Minibinder variants against a STAS/SEC14 domain-containing protein

The target was a STAS/SEC14 domain-containing protein from Archangiaceae.

Target sequence: MSQPHEWSFGTHRAWFEPPDVLWMEIHGETSLEDAITILEVYREVGSQQRFFLVTDLTDATTVDLKARDHVSWNFHADWFHSATYIGAGLMQRAVATSMSFFHSLTGQQTRPQHFVPTENDARALIAEERSLLDKYSGSARATARPLHPDG

Starting binder: MKILKKIAKKAKKIAAKFIKKEKDEEDKKLAKLTLLILVEQFIRAIARDSKDEEDDEYLEELIDEANDLMNSSDVDDDDIADFMEKVLKFFDR

Modelled complex:
Amino acid sequence: MSQPHEWSFGTHRAWFEPPDVLWMEIHGETSLEDAITILEVYREVGSQQRFFLVTDLTDATTVDLKARDHVSWNFHADWFHSATYIGAGLMQRAVATSMSFFHSLTGQQTRPQHFVPTENDARALIAEERSLLDKYSGSARATARPLHPDG
Amino acid sequence: MKILKKIAKKAKKIAAKFIKKEKDEEDKKLAKLTLLILVEQFIRAIARDSKDEEDDEYLEELIDEANDLMNSSDVDDDDIADFMEKVLKFFDR
């Protein structure tokens, strides 16, 4: 399926941009109900393919404590290549960073996180990351042969 | 064993590394907020599994203190250190 998927919930919006980017646009407060829906979107997309997550926090305000807890326990690194945040303020950067530490300390895998000021910065970063992933998984060393000692 | 004790020690090591590394004032604020949120999250995780009502009340007190520190404009390194000592003493009982 190559068409974009879009979701609207609360004051927020998400959409899938083929081939592998999920956009989240956060407006105002993130409630527990919102966080549950966000994770369902992550699971729906991530069950089909790993994706680059971009979360636009330019118009975001607060995150309910129960929402933070829910994300912390139900976030799965296997869904993502990386997570990029646009326009995050100090508290939002602290929340995101704390979740990453929490996952690391509880033995869960983590993925790279990035904080950028604009959508153009996010796109440039994803293009670079996608190129590196293609280099190592698809065509990397296609012409190279392993060096084997001759017995 | 002491999974609670192990978690508390790891959180302390992250705090020390974070604070020691940062020289810029904004980065110091970020590090302090990050530590407080992380510690609060572990306290809440432990409270979910607690069977002792007195421990639950004290853990809620620690959560309230962490939130107060996060919302304060004048939190310094001593305030953070005092809070972390309180958390570690609880886990050593």
């Amino acid at each position: 399926m190559s068409q974009p998927h879009e979701w609207s919930f609360g004051t927020h919006r998400a959409w899938f941009e083929p081939p592998d980017v999920l956009w989240m646009e956060i407006h105002g407060e993130t409630s527990l109900e919102d966080a549950i829906t966000i994770l369902e979107v992550y699971r729906e997309v991530g069950s089909q393919q790993r994706f680059f997550l971009v979360t636009d926090l330019t118009d975001a305000t607060t995150v309910d404590l129960k929402a933070r807890d829910h994300v912390s326990w139900n976030f799965h690194a296997d869904w993502f290549h990386s997570a990029t945040y646009i326009g995050a303020g100090l508290m939002q950067r602290a929340v995101a960073t704390s979740m990453s530490f929490f996952h690391s300390l509880t033995g869960q895998q983590t993925r790279p996180q990035h904080f950028v000021p604009t959508e153009n910065d996010a796109r440039a970063l994803i293009a670079e990351e996608r190129s590196l992933l293609d280099k190592y998984s698809g065509s990397a060393r296609a012409t190279a042969r392993p060096l084997h000692p001759d017995g | 064993m002491k999974i609670l004790k192990k978690i508390a020690k790891k959180a302390k090591k992250i705090a020390a590394k974070f604070i020691k590394k940062e020289k810029d004032e904004e980065d110091k604020k970020l590090a302090k907020l990050t530590l407080l949120i992380l510690v609060e999250q572990f306290i809440r995780a432990i409270a979910r599994d607690s069977k002792d009502e007195e421990d639950d009340e004290y853990l809620e007190e620690l959560i309230d203190e962490a939130n107060d520190l996060m919302n304060s404009s004048d939190v310094d390194d001593d305030d953070i250190a005092d809070f972390m000592e309180k958390v570690l003493k609880f886990f050593d009982r």

Every structure and every change in binding described here was computed by a model assessing predicted interfaces, and none was measured.

The first variant combined K to Y at position 29 with R to E at position 48, and was less likely to bind, by the model. On the binder's second helix, Y29 rested against target L90, which the lysine had only grazed. However, E48 gave up the arginine's contact with target W73, and binder T34 lost its hydrogen bond to target S98. These losses may have outweighed the gain, and the starting design remained the parent.

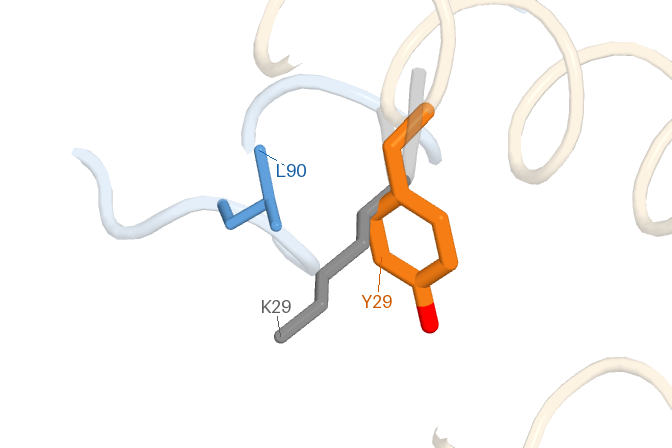
K to Y at position 29 beside target L90, with the old side chain in gray, the new one in orange and target residues in blue. In every panel, a dashed line is a polar contact in that particular model; only those that persist from model to model count as bonds in the text.

I to L at position 14, in the first helix, was predicted to be neutral. The isoleucine had touched target F101 and L105, while the leucine reached only F101. Either hydrophobic shape seemed acceptable, and the parent was kept.

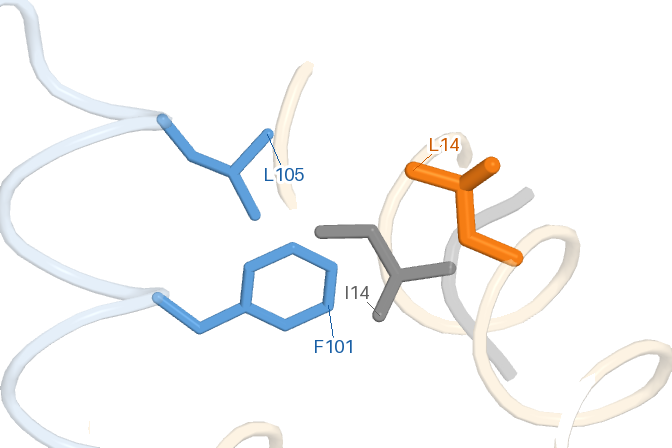
I to L at position 14, with target F101 and L105.

F to Q at position 18, further along that helix, made no appreciable difference to predicted binding. Neither side chain held a steady contact with the target, which probably explains the tolerance. The edit was set aside.

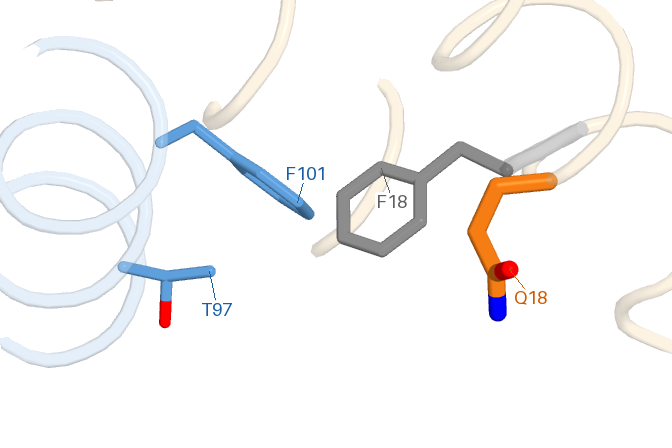
F to Q at position 18, with target T97 and F101.

The next variant joined F to Q at position 18 with E to P at position 25 and T to S at position 34, a combination expected to help. Positions 18 and 25 made no lasting target contact before or after. Binder T34 had lain against target T97, S98 and F101, with a backbone hydrogen bond to S98. The smaller serine stayed against T97 and S98 and bonded to the backbone of target A94, which binder L33 now touched too. Serine may have let the helices settle together better, though its effect was not separated from the proline's. All three edits passed into the new parent.

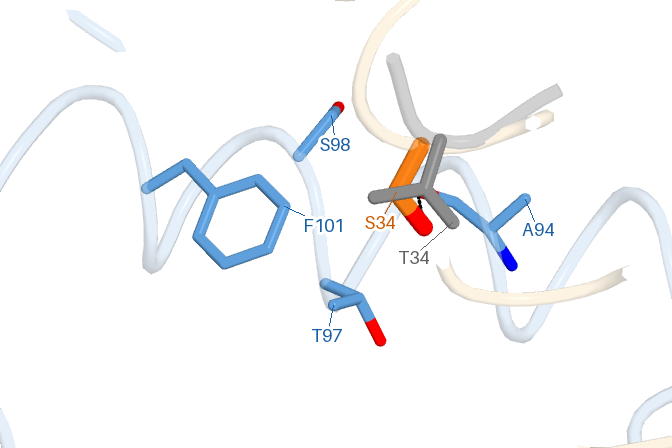
T to S at position 34, with target A94, T97, S98 and F101.

Together, I to M at position 14 and I to K at position 37 were predicted to be strongly deleterious. The model could not place this variant on the target with confidence. In the parent, I14 had touched target F101, and I37 had covered target A94, V95 and S98. Burying a charge on that largely nonpolar patch was a plausible cause, although the methionine could have contributed. Both edits were dropped.

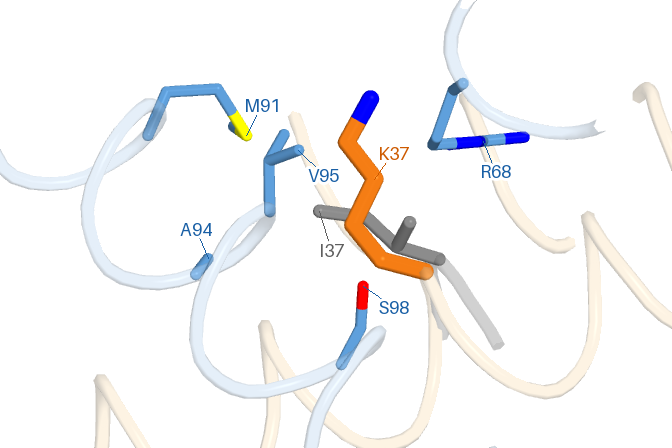
I to K at position 37, with target R68, M91, A94, V95 and S98.

A variant carrying K to M at position 10, L to I at position 30 and Q to D at position 41 was expected to hurt. Binder M10 kept the contact with target L105, and I30 kept those with target L90, R93 and A94. Binder D41 traded hydrogen bonds to target D69 and S72 for a salt bridge with target R68, while binder L38 and F42 lost target F101 and F102, respectively. The new charge pair may not have repaid the lost aromatic packing. The parent stood.

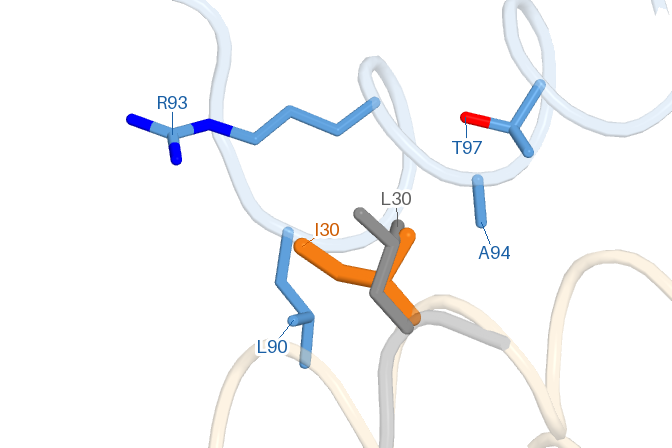
L to I at position 30, with target L90, R93, A94 and T97.

S to D at position 72, in a binder loop, left the design less likely to bind, by the model. Neither residue steadily touched the target, so the contacts did not explain the result. The serine was retained.

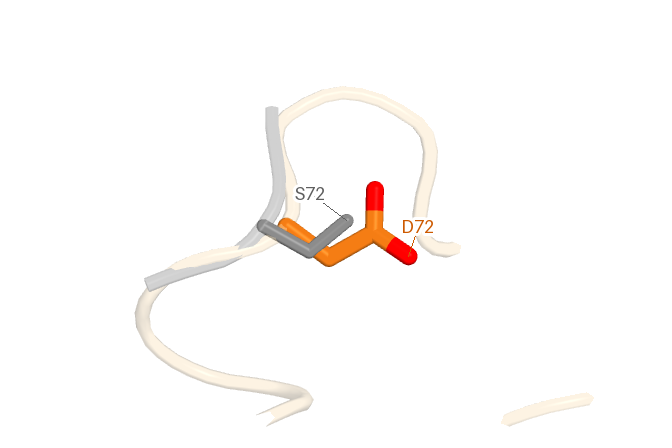
S to D at binder position 72, with the old binder laid onto the new pose and no target residue near enough to draw.

L to V at position 35 and Y to I at position 58 were jointly predicted to be deleterious. The valine lost the leucine's faint contact with target F101, and position 58, in the third helix, was off the interface throughout. Binder I14 and Q18 actually gained contacts, with target L105 and F101, respectively. The smaller side chains may have weakened the binder's own packing, but the contacts gave no clear answer. Neither edit was kept.

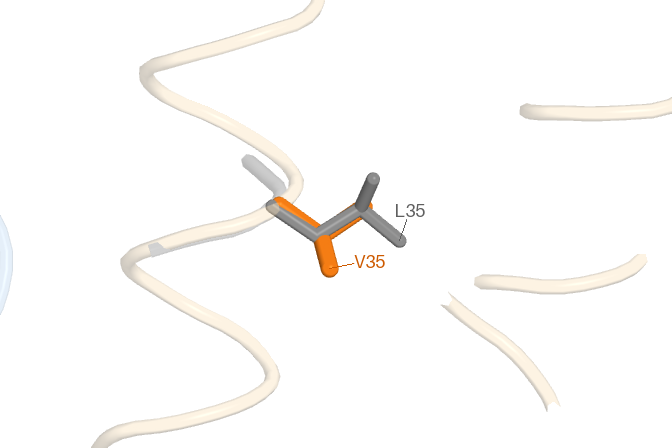
L to V at position 35, with no target residue near enough to draw.

Q to V at position 41 made the design more likely to bind, by the model. The glutamine's hydrogen bonds to target D69 and S72 gave way to valine packing against target S72 and W73, and binder R44 formed a salt bridge with target D69. A compact nonpolar side chain appeared to suit this spot beside the tryptophan, consistent with the poorer showing of the aspartate-containing variant. This became the parent.

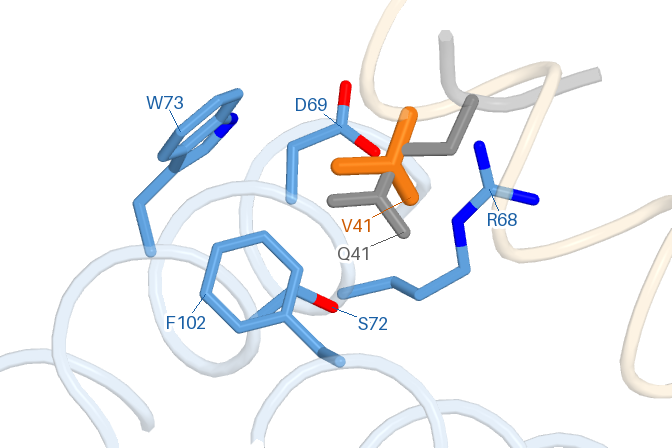
Q to V at position 41, with target R68, D69, S72, W73 and F102.

The combination of A to N at position 11, I to Y at position 37 and R to Y at position 44 was expected to hurt. Binder N11 only brushed target L105, where the alanine had sat snugly. Binder Y37 gained a backbone hydrogen bond with target R68 but lost S98, and binder S34 lost both its bond to target A94 and its contact with S98. Binder Y44 lay along target L65, K66 and D69 without the arginine's salt bridge. A ring at position 37 may have pried the helices apart, though the edits were not tested singly. All were discarded.

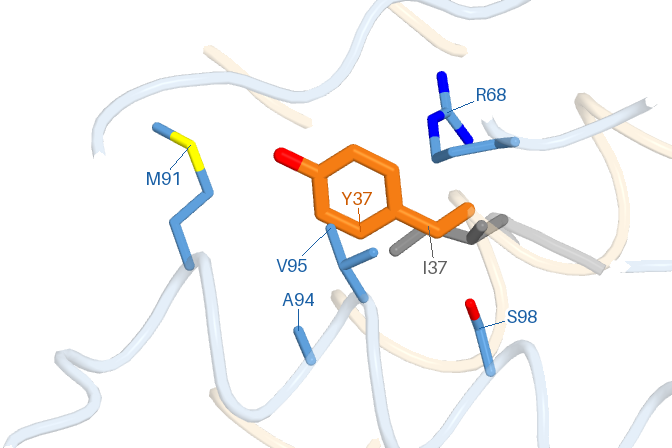
I to Y at position 37, with target R68, M91, A94, V95 and S98.

Pairing I to Y at position 3 with I to L at position 14 was predicted to be beneficial. Binder Y3 just reached target T106, where the isoleucine had made no steady contact. Binder L14 added target L105 to F101, and binder S34 nestled against target A94. Since leucine at 14 had been neutral in the starting design, the gain could have come from the tyrosine, the changed surroundings or both. Both edits were carried forward.

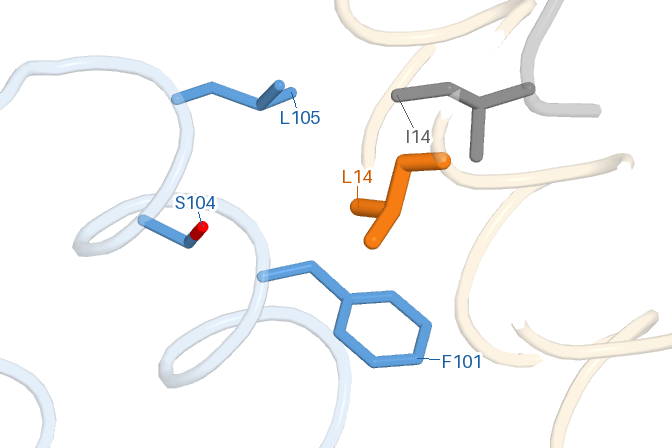
I to L at position 14, with target F101, S104 and L105.

With K to L at position 10, A to K at position 11 and R to L at position 44, the binder was far less likely to bind, by the model, and no reliable complex emerged. In the parent, K10 and A11 had lightly touched target L105, and R44 had paired with target D69 despite the nearby positive charge of target R68. Losing that salt bridge, or crowding a lysine into the alanine's place, could each have been costly. The parent was unchanged.

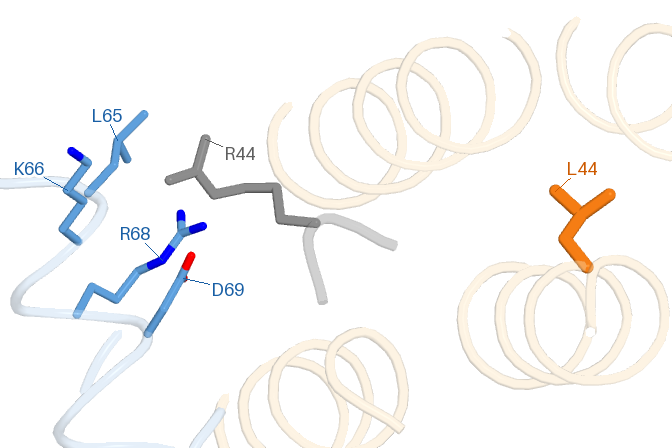
R to L at position 44, with the variant laid onto the earlier design's pose and target L65, K66, R68 and D69 shown.

E to K at position 60 was predicted to be neutral. This third-helix position had no steady target contact with either charge, and the edit was not adopted.

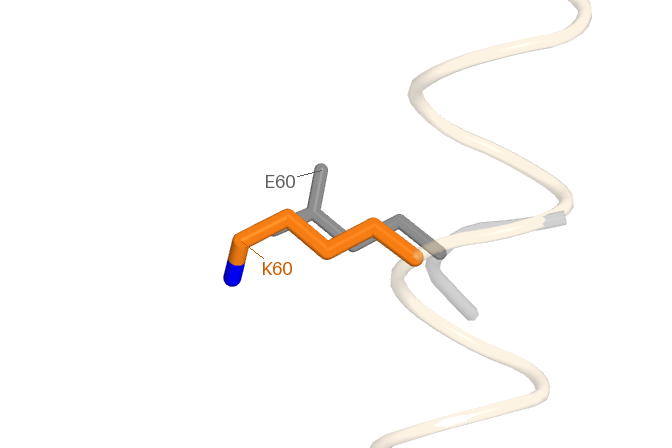
E to K at position 60, with no target residue near enough to draw.

I to L at position 7 together with F to L at position 42 was expected to help. Binder L7 kept target L105 and added W73, while binder L42 kept target W73 and F102 and added L105. Binder L4 also reached target W73, and binder R48 formed a salt bridge with target D69, although binder L30 lost target L90. The leucines seemed to fit more closely around the target's aromatic rings, and the pair entered the parent.

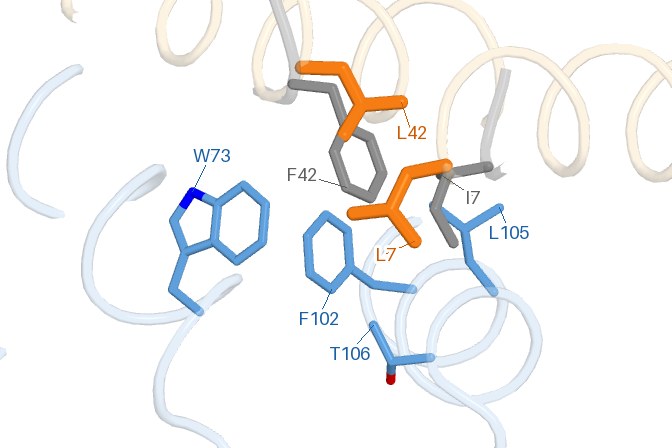
F to L at position 42 and I to L at position 7, with target W73, F102, L105 and T106.

L to F at position 7 and A to L at position 45 were together predicted to be strongly deleterious. Binder F7 left target W73 and lay against F102, L105 and T106, while binder L45 touched target W73 as the alanine had. Binder L4 lost target W73, and binder L42 lost both W73 and F102. The added bulk probably disrupted the leucine cluster, and both edits were rejected.

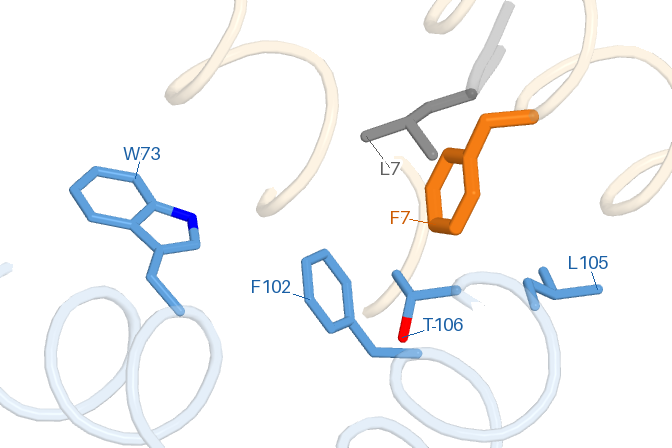
L to F at position 7, with target W73, F102, L105 and T106.

The best design overall carried Y3, L7, L14, Q18, P25, S34, V41 and L42 in place of the starting residues. By the model, it was far more likely to bind than the starting design, and its interface was confidently predicted.

Final binder: MKYLKKLAKKAKKLAAKQIKKEKDPEDKKLAKLSLLILVEVLIRAIARDSKDEEDDEYLEELIDEANDLMNSSDVDDDDIADFMEKVLKFFDR

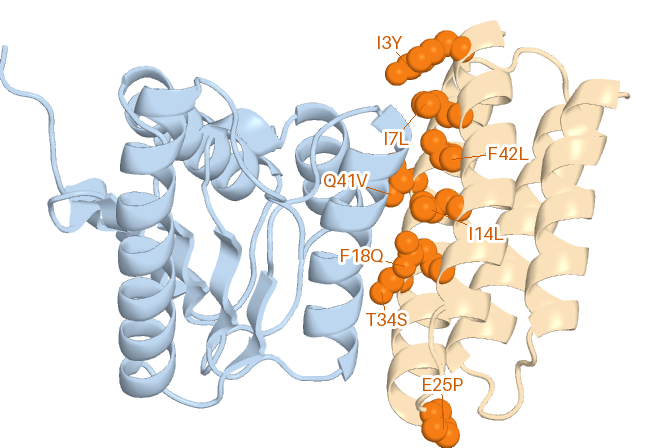
The final complex, with the target in pale blue, the binder in pale orange and side chains that differ from the start as orange spheres.

The predictions favored a second helix that lay closely along the target, supported by the first. Around target W73, F101, F102 and L105, they favored aliphatic binder residues: leucines at 4, 7, 14, 38 and 42, valine at 41 and a small alanine at 45. Near target A94, V95 and S98, the preferred designs had isoleucine at 37 and a small hydrogen-bonding serine at 34, with binder L30 and L33 extending the contact to target R93 and L90. At the charged edge, binder E40 paired with target R68, and binder R44 and R48 with target D69.

The predictions argued against charge or a large ring at binder position 37, aspartate at 41, extra bulk at 7, 11 or 45, and loss of the arginines at 44 or 48, although each warning came from combined edits. They also favored keeping binder S72, L35 and Y58, so lying at or beyond the edge of the interface did not always make a position free to change.